A protein surface that mixes greasy and charged groups sets a binder two tasks: to cover the nonpolar side chains closely, and to find partners for the polar groups it takes away from water. The site considered here, on a DUF3887 domain-containing protein from Corynebacterium, is such a surface, built from helices, strands and a loop near the C-terminus. The binder is a nanobody. All structures and outcomes here are computed, with each predicted complex judged at its interface, and none is measured.

Target sequence: MTATKTTHIAELGEKFLRHIINGEEAETVSMISPKLRKALPWSTIYSVWEDVLTETGAFESFDDTQVTSLGGTRTKEPTSQKLLSKILGTSLVITTLKHEAGEWMARVAFDRHENVIGLLILPVDATEFPF

Starting nanobody: QVQLVESGGGLVQPGGSLRLSCAASGFKTKNIEFAWFRQAPGKEREGVSWLNTGNGDTTYVDSVKDRFTISRHNANNTVYLQMNMLKPEDTAIYYCAAAYLPTALGGNRALQYWGQGTQVTVSS

This is the structural model for those sequences.
Amino acid sequence: MTATKTTHIAELGEKFLRHIINGEEAETVSMISPKLRKALPWSTIYSVWEDVLTETGAFESFDDTQVTSLGGTRTKEPTSQKLLSKILGTSLVITTLKHEAGEWMARVAFDRHENVIGLLILPVDATEFPF
Amino acid sequence: QVQLVESGGGLVQPGGSLRLSCAASGFKTKNIEFAWFRQAPGKEREGVSWLNTGNGDTTYVDSVKDRFTISRHNANNTVYLQMNMLKPEDTAIYYCAAAYLPTALGGNRALQYWGQGTQVTVSS
């Protein structure tokens, strides 16, 4: 993955999260792979976002946005590694969401066509992730 | 500090019933996917049932459909597996598992947190 492509994917990850932060349903859904829209329905995404706001208040900023390749990233969970090895060409954007009263880790997975295929919003101290 | 603690396992005769409980604590948000898995001696661990607490959707493997019901208490993260018409082939260690929502990666699911398991033995 080239430096220009890495910067672009990082920007897409933050753009996707920004649409969620702003409550922009159509824009959020348009970035999700058509194959996965039923698995990532807006109602679930927004309900999770409301939980985040309830727990930690308003969003303030992204911090330390990073990009990695899922095909080259290993986890300790054998099932997760086996699953990830079958999804070549995927990219993962990882960033910290800073809020008034706490922080969260967001993980946004993209396929090789730059469509979103996965989203996680986790406590920053989480140690187990499916991706 | 997410913790999942199973209880309710035991010995039961074929055709009997058991209800497993999973006490969940330490989640920071309400939108969780819960699951029950089981592992019989000499076999791979297999999924049994899933519950999406965001929308209430439930899923079951075919071998337990119409016999097992996953549910949760409305006010907390206590998850149940009601097991009816039990068969010897249901004998296994049953594990509660969970992950934060939303998730998807190519339509596959993997769980983040696991309980220690509770033994269910169906024998005459």

Residues are numbered sequentially along each chain, without an antibody numbering scheme. In the starting model, the binder's CDR1 gathers around target Asp51, while its CDR3 runs across a largely hydrophobic stretch that includes target Val48, Ile117, Leu119 and Phe131. Each mutant is made from the working design, the best so far, and compared with it.

## Tyr100Leu

The predicted effect of Tyr100Leu, in CDR3, is strongly negative. The binder's tyrosine rests against target Leu122 and Pro123, and with leucine in its place the complex cannot be modelled with confidence. Aromatic rings often stack well on proline, and a shorter, branched side chain may be a poor substitute.

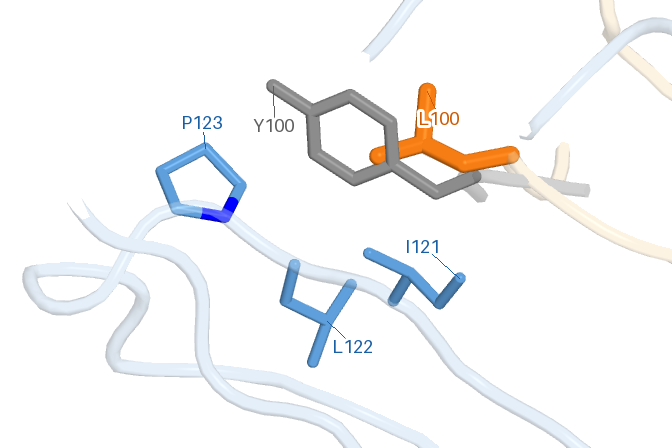
Tyr100Leu beside target Ile121, Leu122 and Pro123, with the old side chain in gray, the new one in orange and target residues in blue. These views use one predicted model apiece and draw its polar contacts as dashes; the text counts only contacts that most of the models share.

## Tyr100Phe

Tyr100Phe also comes out far behind in the prediction. Phenylalanine keeps the ring that meets target Leu122 and Pro123, yet no reliable binding mode emerges, so a ring alone is not enough. Both replacements lack the hydroxyl, which suggests that it matters, although the tyrosine shows no hydrogen bond to the target that would explain why.

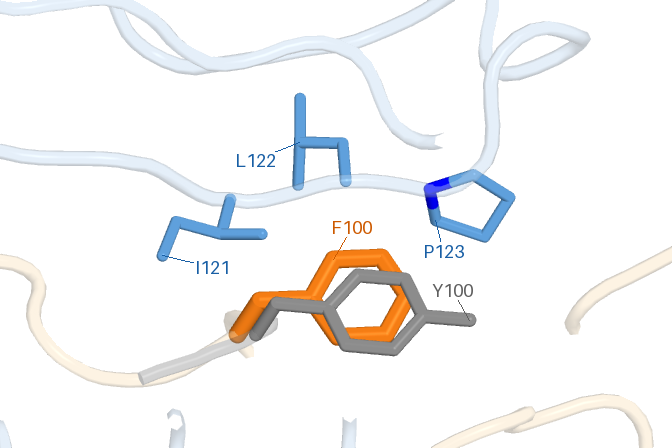
Tyr100Phe with target Ile121, Leu122 and Pro123.

## Leu101Phe

Changing the next CDR3 residue, Leu101Phe, is expected to hurt. Leucine lies against Thr44 on a target helix, whereas the phenylalanine mutant has no dependable placement. Both side chains are hydrophobic, so shape is the likelier issue: a broad, rigid ring may fit less easily against this helix.

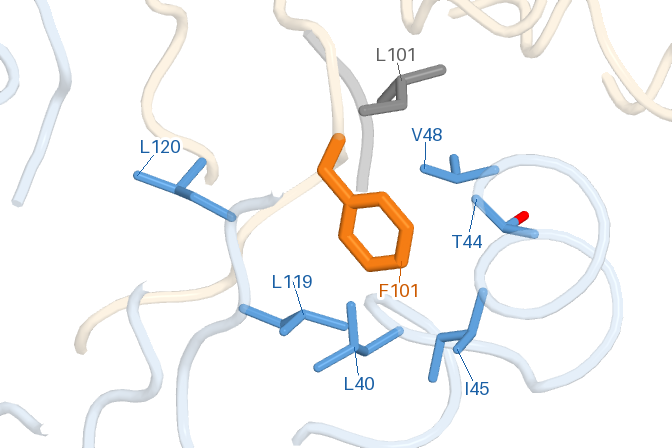
Leu101Phe with target Leu40, Thr44, Ile45, Val48, Leu119 and Leu120.

## Arg109Ser

Arg109Ser, further along CDR3, comes out ahead in the prediction. Neither arginine nor serine makes a lasting contact with the target, and the mutant even loses the salt bridge between binder Lys30 and target Asp51. The contacts therefore do not explain the gain. A small, neutral residue may let the loop settle more comfortably, but that is conjecture. This mutation is carried forward into the working design.

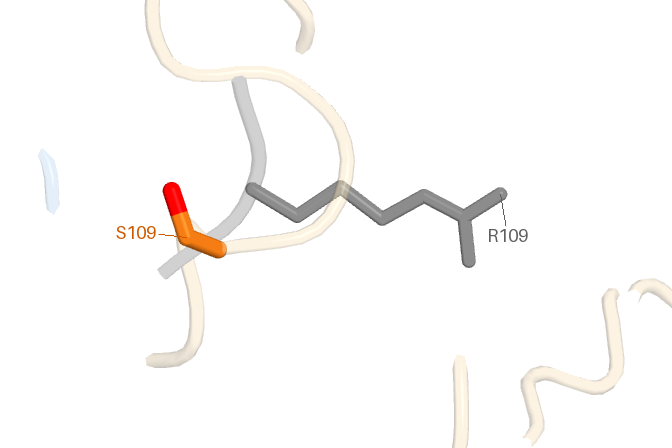
Arg109Ser, with no target residue near enough to be drawn.

## Gln112Asn

For Gln112Asn, toward the end of CDR3, the predicted effect is negative. Glutamine hydrogen-bonds to the backbone of target Glu128 and lies against that residue and Pro130. Asparagine retains all of this and also touches Phe129, so no lost contact accounts for the result. With one methylene fewer, it may reach the same partner only in a less favorable geometry.

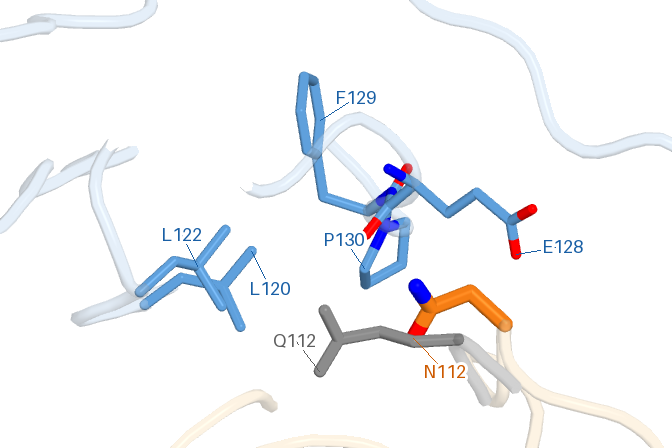
Gln112Asn with target Leu120, Leu122, Glu128, Phe129 and Pro130.

## Leu105Val

Leu105Val, in the middle of CDR3, is expected to hurt badly. In the working design, the leucine side chain nestles among target Leu70, Ile117 and Phe131, while its backbone hydrogen-bonds to that of Ile117. With valine, the binder's position becomes uncertain. Valine is shorter and branches next to the backbone, so it probably cannot span the same hydrophobic cluster.

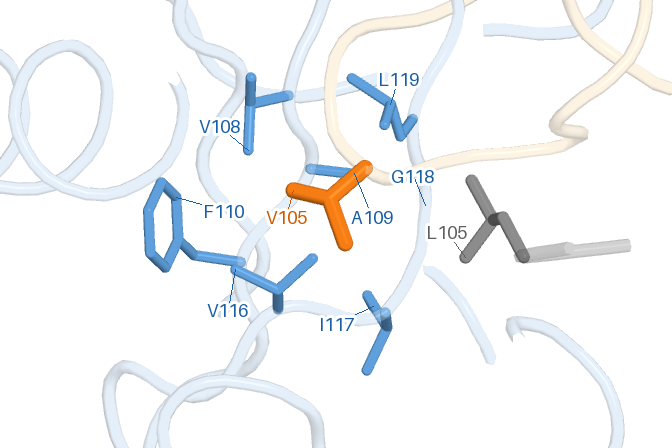
Leu105Val, laid onto the working design's pose, with target Val108, Ala109, Phe110, Val116, Ile117, Gly118 and Leu119.

## Tyr113Lys

The prediction puts Tyr113Lys, at the end of CDR3, far behind. Tyrosine leans on target Glu128, and a lysine might seem a natural partner for that acid, but the mutant yields no trustworthy complex. Exposed salt bridges often gain little in competition with water. The ring may offer more, either as a contact surface or as support for the base of the loop.

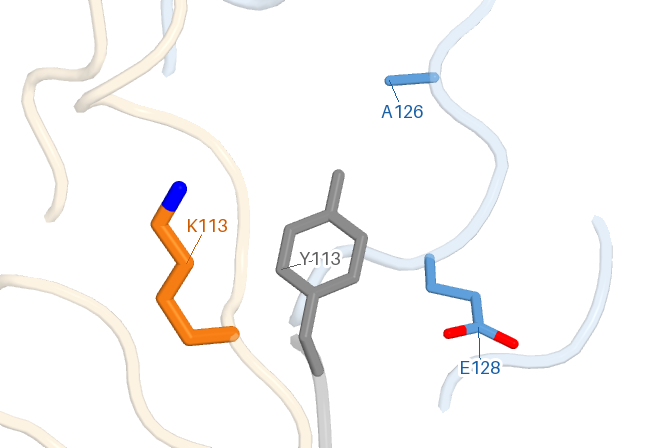
Tyr113Lys with target Ala126 and Glu128.

## Pro102Gly

Pro102Gly, in CDR3, has a large negative predicted effect. The proline ring fits against target Ile45, Val48 and Leu119, where a helix meets a strand. With glycine, no convincing arrangement of the two proteins is found. The mutation removes both a nonpolar surface and a restraint on the backbone, and either loss could be responsible.

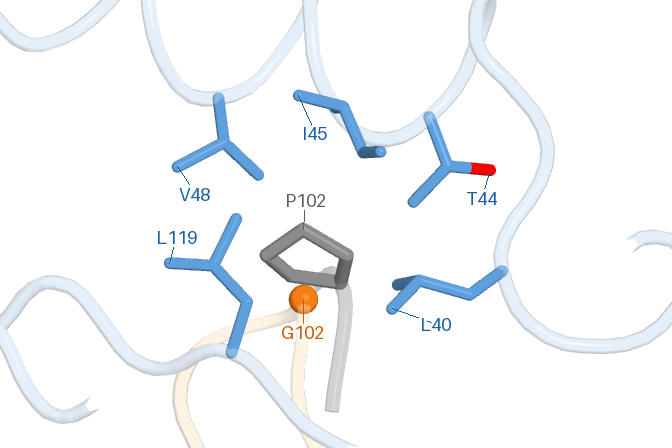
Pro102Gly with target Leu40, Thr44, Ile45, Val48 and Leu119.

## Gly106Lys

The CDR3 mutation Gly106Lys is expected to hurt severely. Glycine has no persistent contact with the target, yet with lysine the binder cannot be docked reliably. Glycine tolerates backbone angles and tight spaces that other residues do not, and the loop may need that freedom just after Leu105. A charge beside a hydrophobic contact could add to the cost.

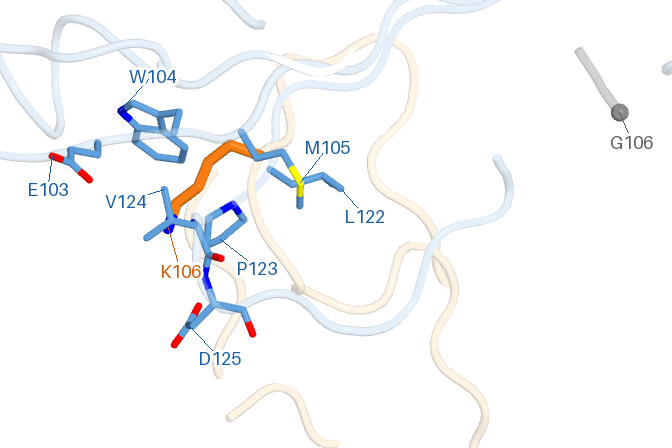
Gly106Lys, laid onto the working design's pose, with target Glu103, Trp104, Met105, Leu122, Pro123, Val124 and Asp125.

## Gly106Leu

Gly106Leu comes out behind in the prediction, though by less than the lysine mutant. Where glycine had no regular partner, leucine grazes target Leu36 and Ile117, and binder Ala104 gains a contact with target Ala39. These small additions apparently fail to repay the cost of putting a side chain here.

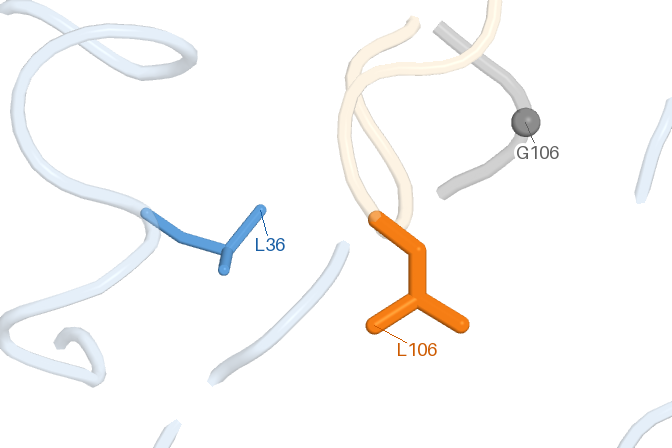
Gly106Leu near target Leu36, with the old binder laid onto the new pose.

## Gln112Arg

With Gln112Arg, the predicted effect is sharply negative. Glutamine's hydrogen bond to the backbone of target Glu128 disappears, as do its contacts with Glu128 and Pro130, and arginine finds no stable partner despite the acid on offer. Taken with the asparagine mutant, this suggests that the position suits a neutral amide of just glutamine's reach.

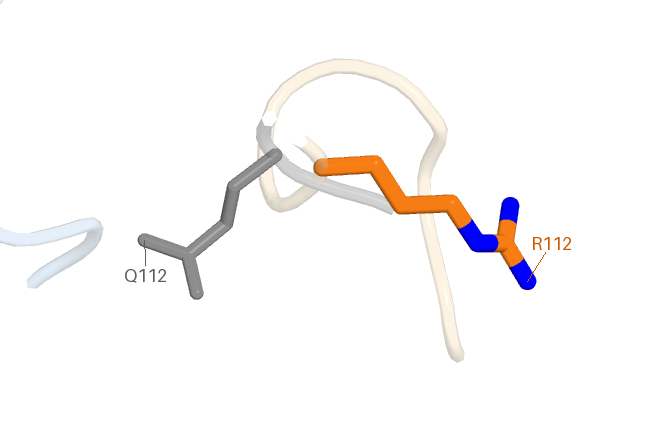
Gln112Arg, with the old binder laid onto the new pose and no target residue near enough to be drawn.

## Leu105Tyr

Leu105Tyr falls far behind the working design in the prediction. Tyrosine gives up leucine's contacts with target Leu70, Ile117 and Phe131, along with the backbone hydrogen bond, and lies against Leu84 and Ile87 instead. In CDR1, binder Asn31 also loses its hydrogen bond to the backbone of target Ser47. The ring seems too large for leucine's place, and its relocation may disturb the wider interface.

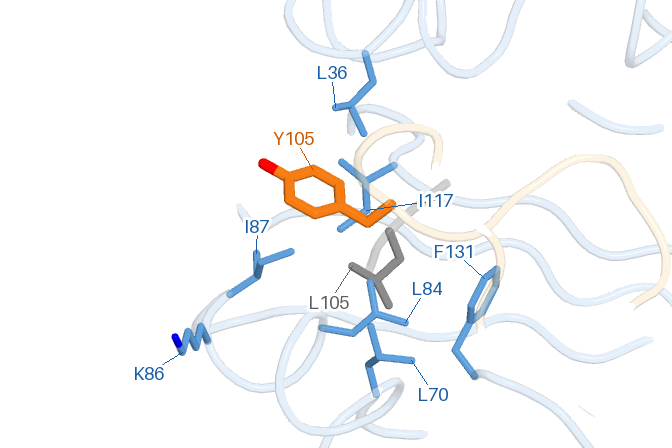
Leu105Tyr with target Leu36, Leu70, Leu84, Lys86, Ile87, Ile117 and Phe131.

## Leu105Thr

The mutation Leu105Thr is expected to hurt a great deal. Threonine keeps the backbone hydrogen bond and the contact with target Ile117, but no longer reaches Leu70 or Phe131. The backbone bond alone is thus not sufficient. Together, the valine, tyrosine and threonine mutants point to a need for a nonpolar side chain of leucine's size and shape.

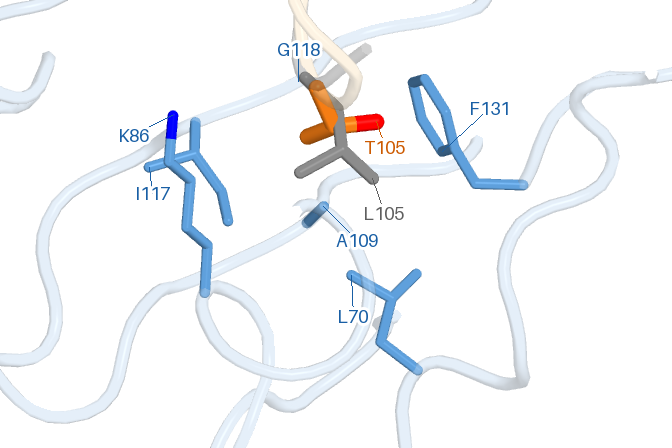
Leu105Thr with target Leu70, Lys86, Ala109, Ile117, Gly118 and Phe131.

## Gly106Pro

A negative effect is predicted for Gly106Pro. Like glycine, proline forms no consistent contact with the target, but two contacts vanish elsewhere: binder Lys30 no longer rests against target Asp51, nor binder Gln112 against target Glu128. Stiffening the loop may shift the binder as a whole. Charged, hydrophobic and rigid replacements all trail glycine, which fits a role in shaping the loop.

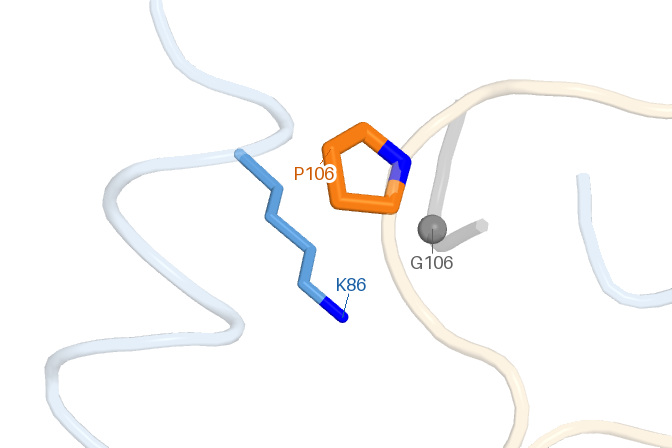
Gly106Pro near target Lys86.

## Thr103Leu

Thr103Leu, in CDR3, is expected to help. In the working design, threonine engages the target only through a hydrogen bond between its backbone and that of Leu119. Leucine preserves this bond and adds a side-chain contact with target Leu120, while binder Ala110 loses its contact with target Pro130. Covering a leucine on the target strand with another leucine plausibly outweighs that loss. The mutation is carried forward.

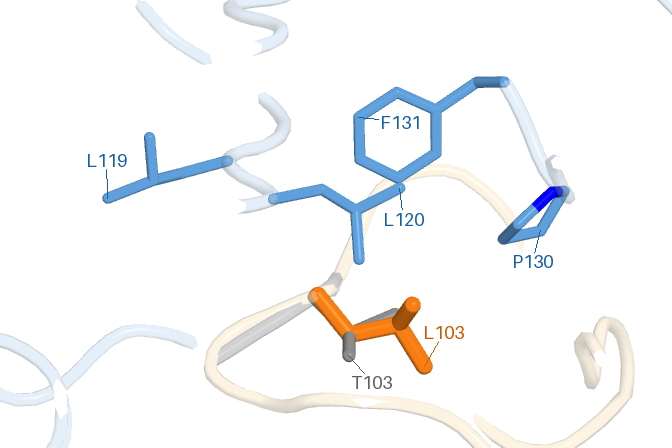
Thr103Leu with target Leu119, Leu120, Pro130 and Phe131.

## The resulting design

The best design overall is Thr103Leu/Arg109Ser. It comes out far ahead of the starting nanobody in the prediction, and its interface is modelled with moderate confidence.

Final nanobody: QVQLVESGGGLVQPGGSLRLSCAASGFKTKNIEFAWFRQAPGKEREGVSWLNTGNGDTTYVDSVKDRFTISRHNANNTVYLQMNMLKPEDTAIYYCAAAYLPLALGGNSALQYWGQGTQVTVSS

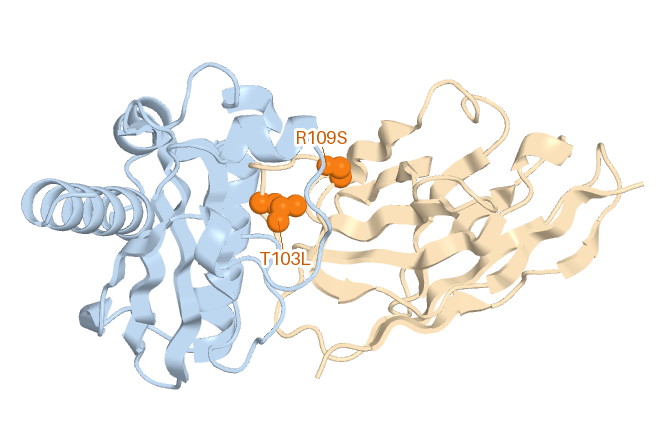
The whole final complex, with the target in pale blue, the binder in pale orange and the side chains that differ from the start as orange spheres.

## What the target asks of a binder

The predictions favor a CDR3 that pairs its backbone with a target strand and covers the surrounding nonpolar surface with closely fitted side chains. Binder Leu103 and Leu105 hydrogen-bond through their backbones to target Leu119 and Ile117, with the side chain of Leu103 against Leu120 and that of Leu105 against Ile117 and Phe131. Just before them, the preferred residues are tyrosine at 100 for target Leu122 and Pro123, leucine at 101 for Thr44, and proline at 102 for Ile45, Val48 and Leu119.

At the target's C-terminal loop, the predictions favor glutamine at binder position 112, bonded to the backbone of Glu128, and tyrosine at 113. In CDR1, Lys30 and Asn31 hydrogen-bond to target Asp51, and Asn31 to Ser47 as well, although no mutant tests their importance. Two positions without steady target contacts also count: glycine is preferred at 106, and serine over arginine at 109.

The changes to avoid, by these predictions, are resizing the leucines at 101 and 105, removing the hydroxyl at 100 or the ring at 102, shortening the amide at 112, and replacing the glycine at 106. Positive charges at 112 or 113 are disfavored too, even with target Glu128 close by.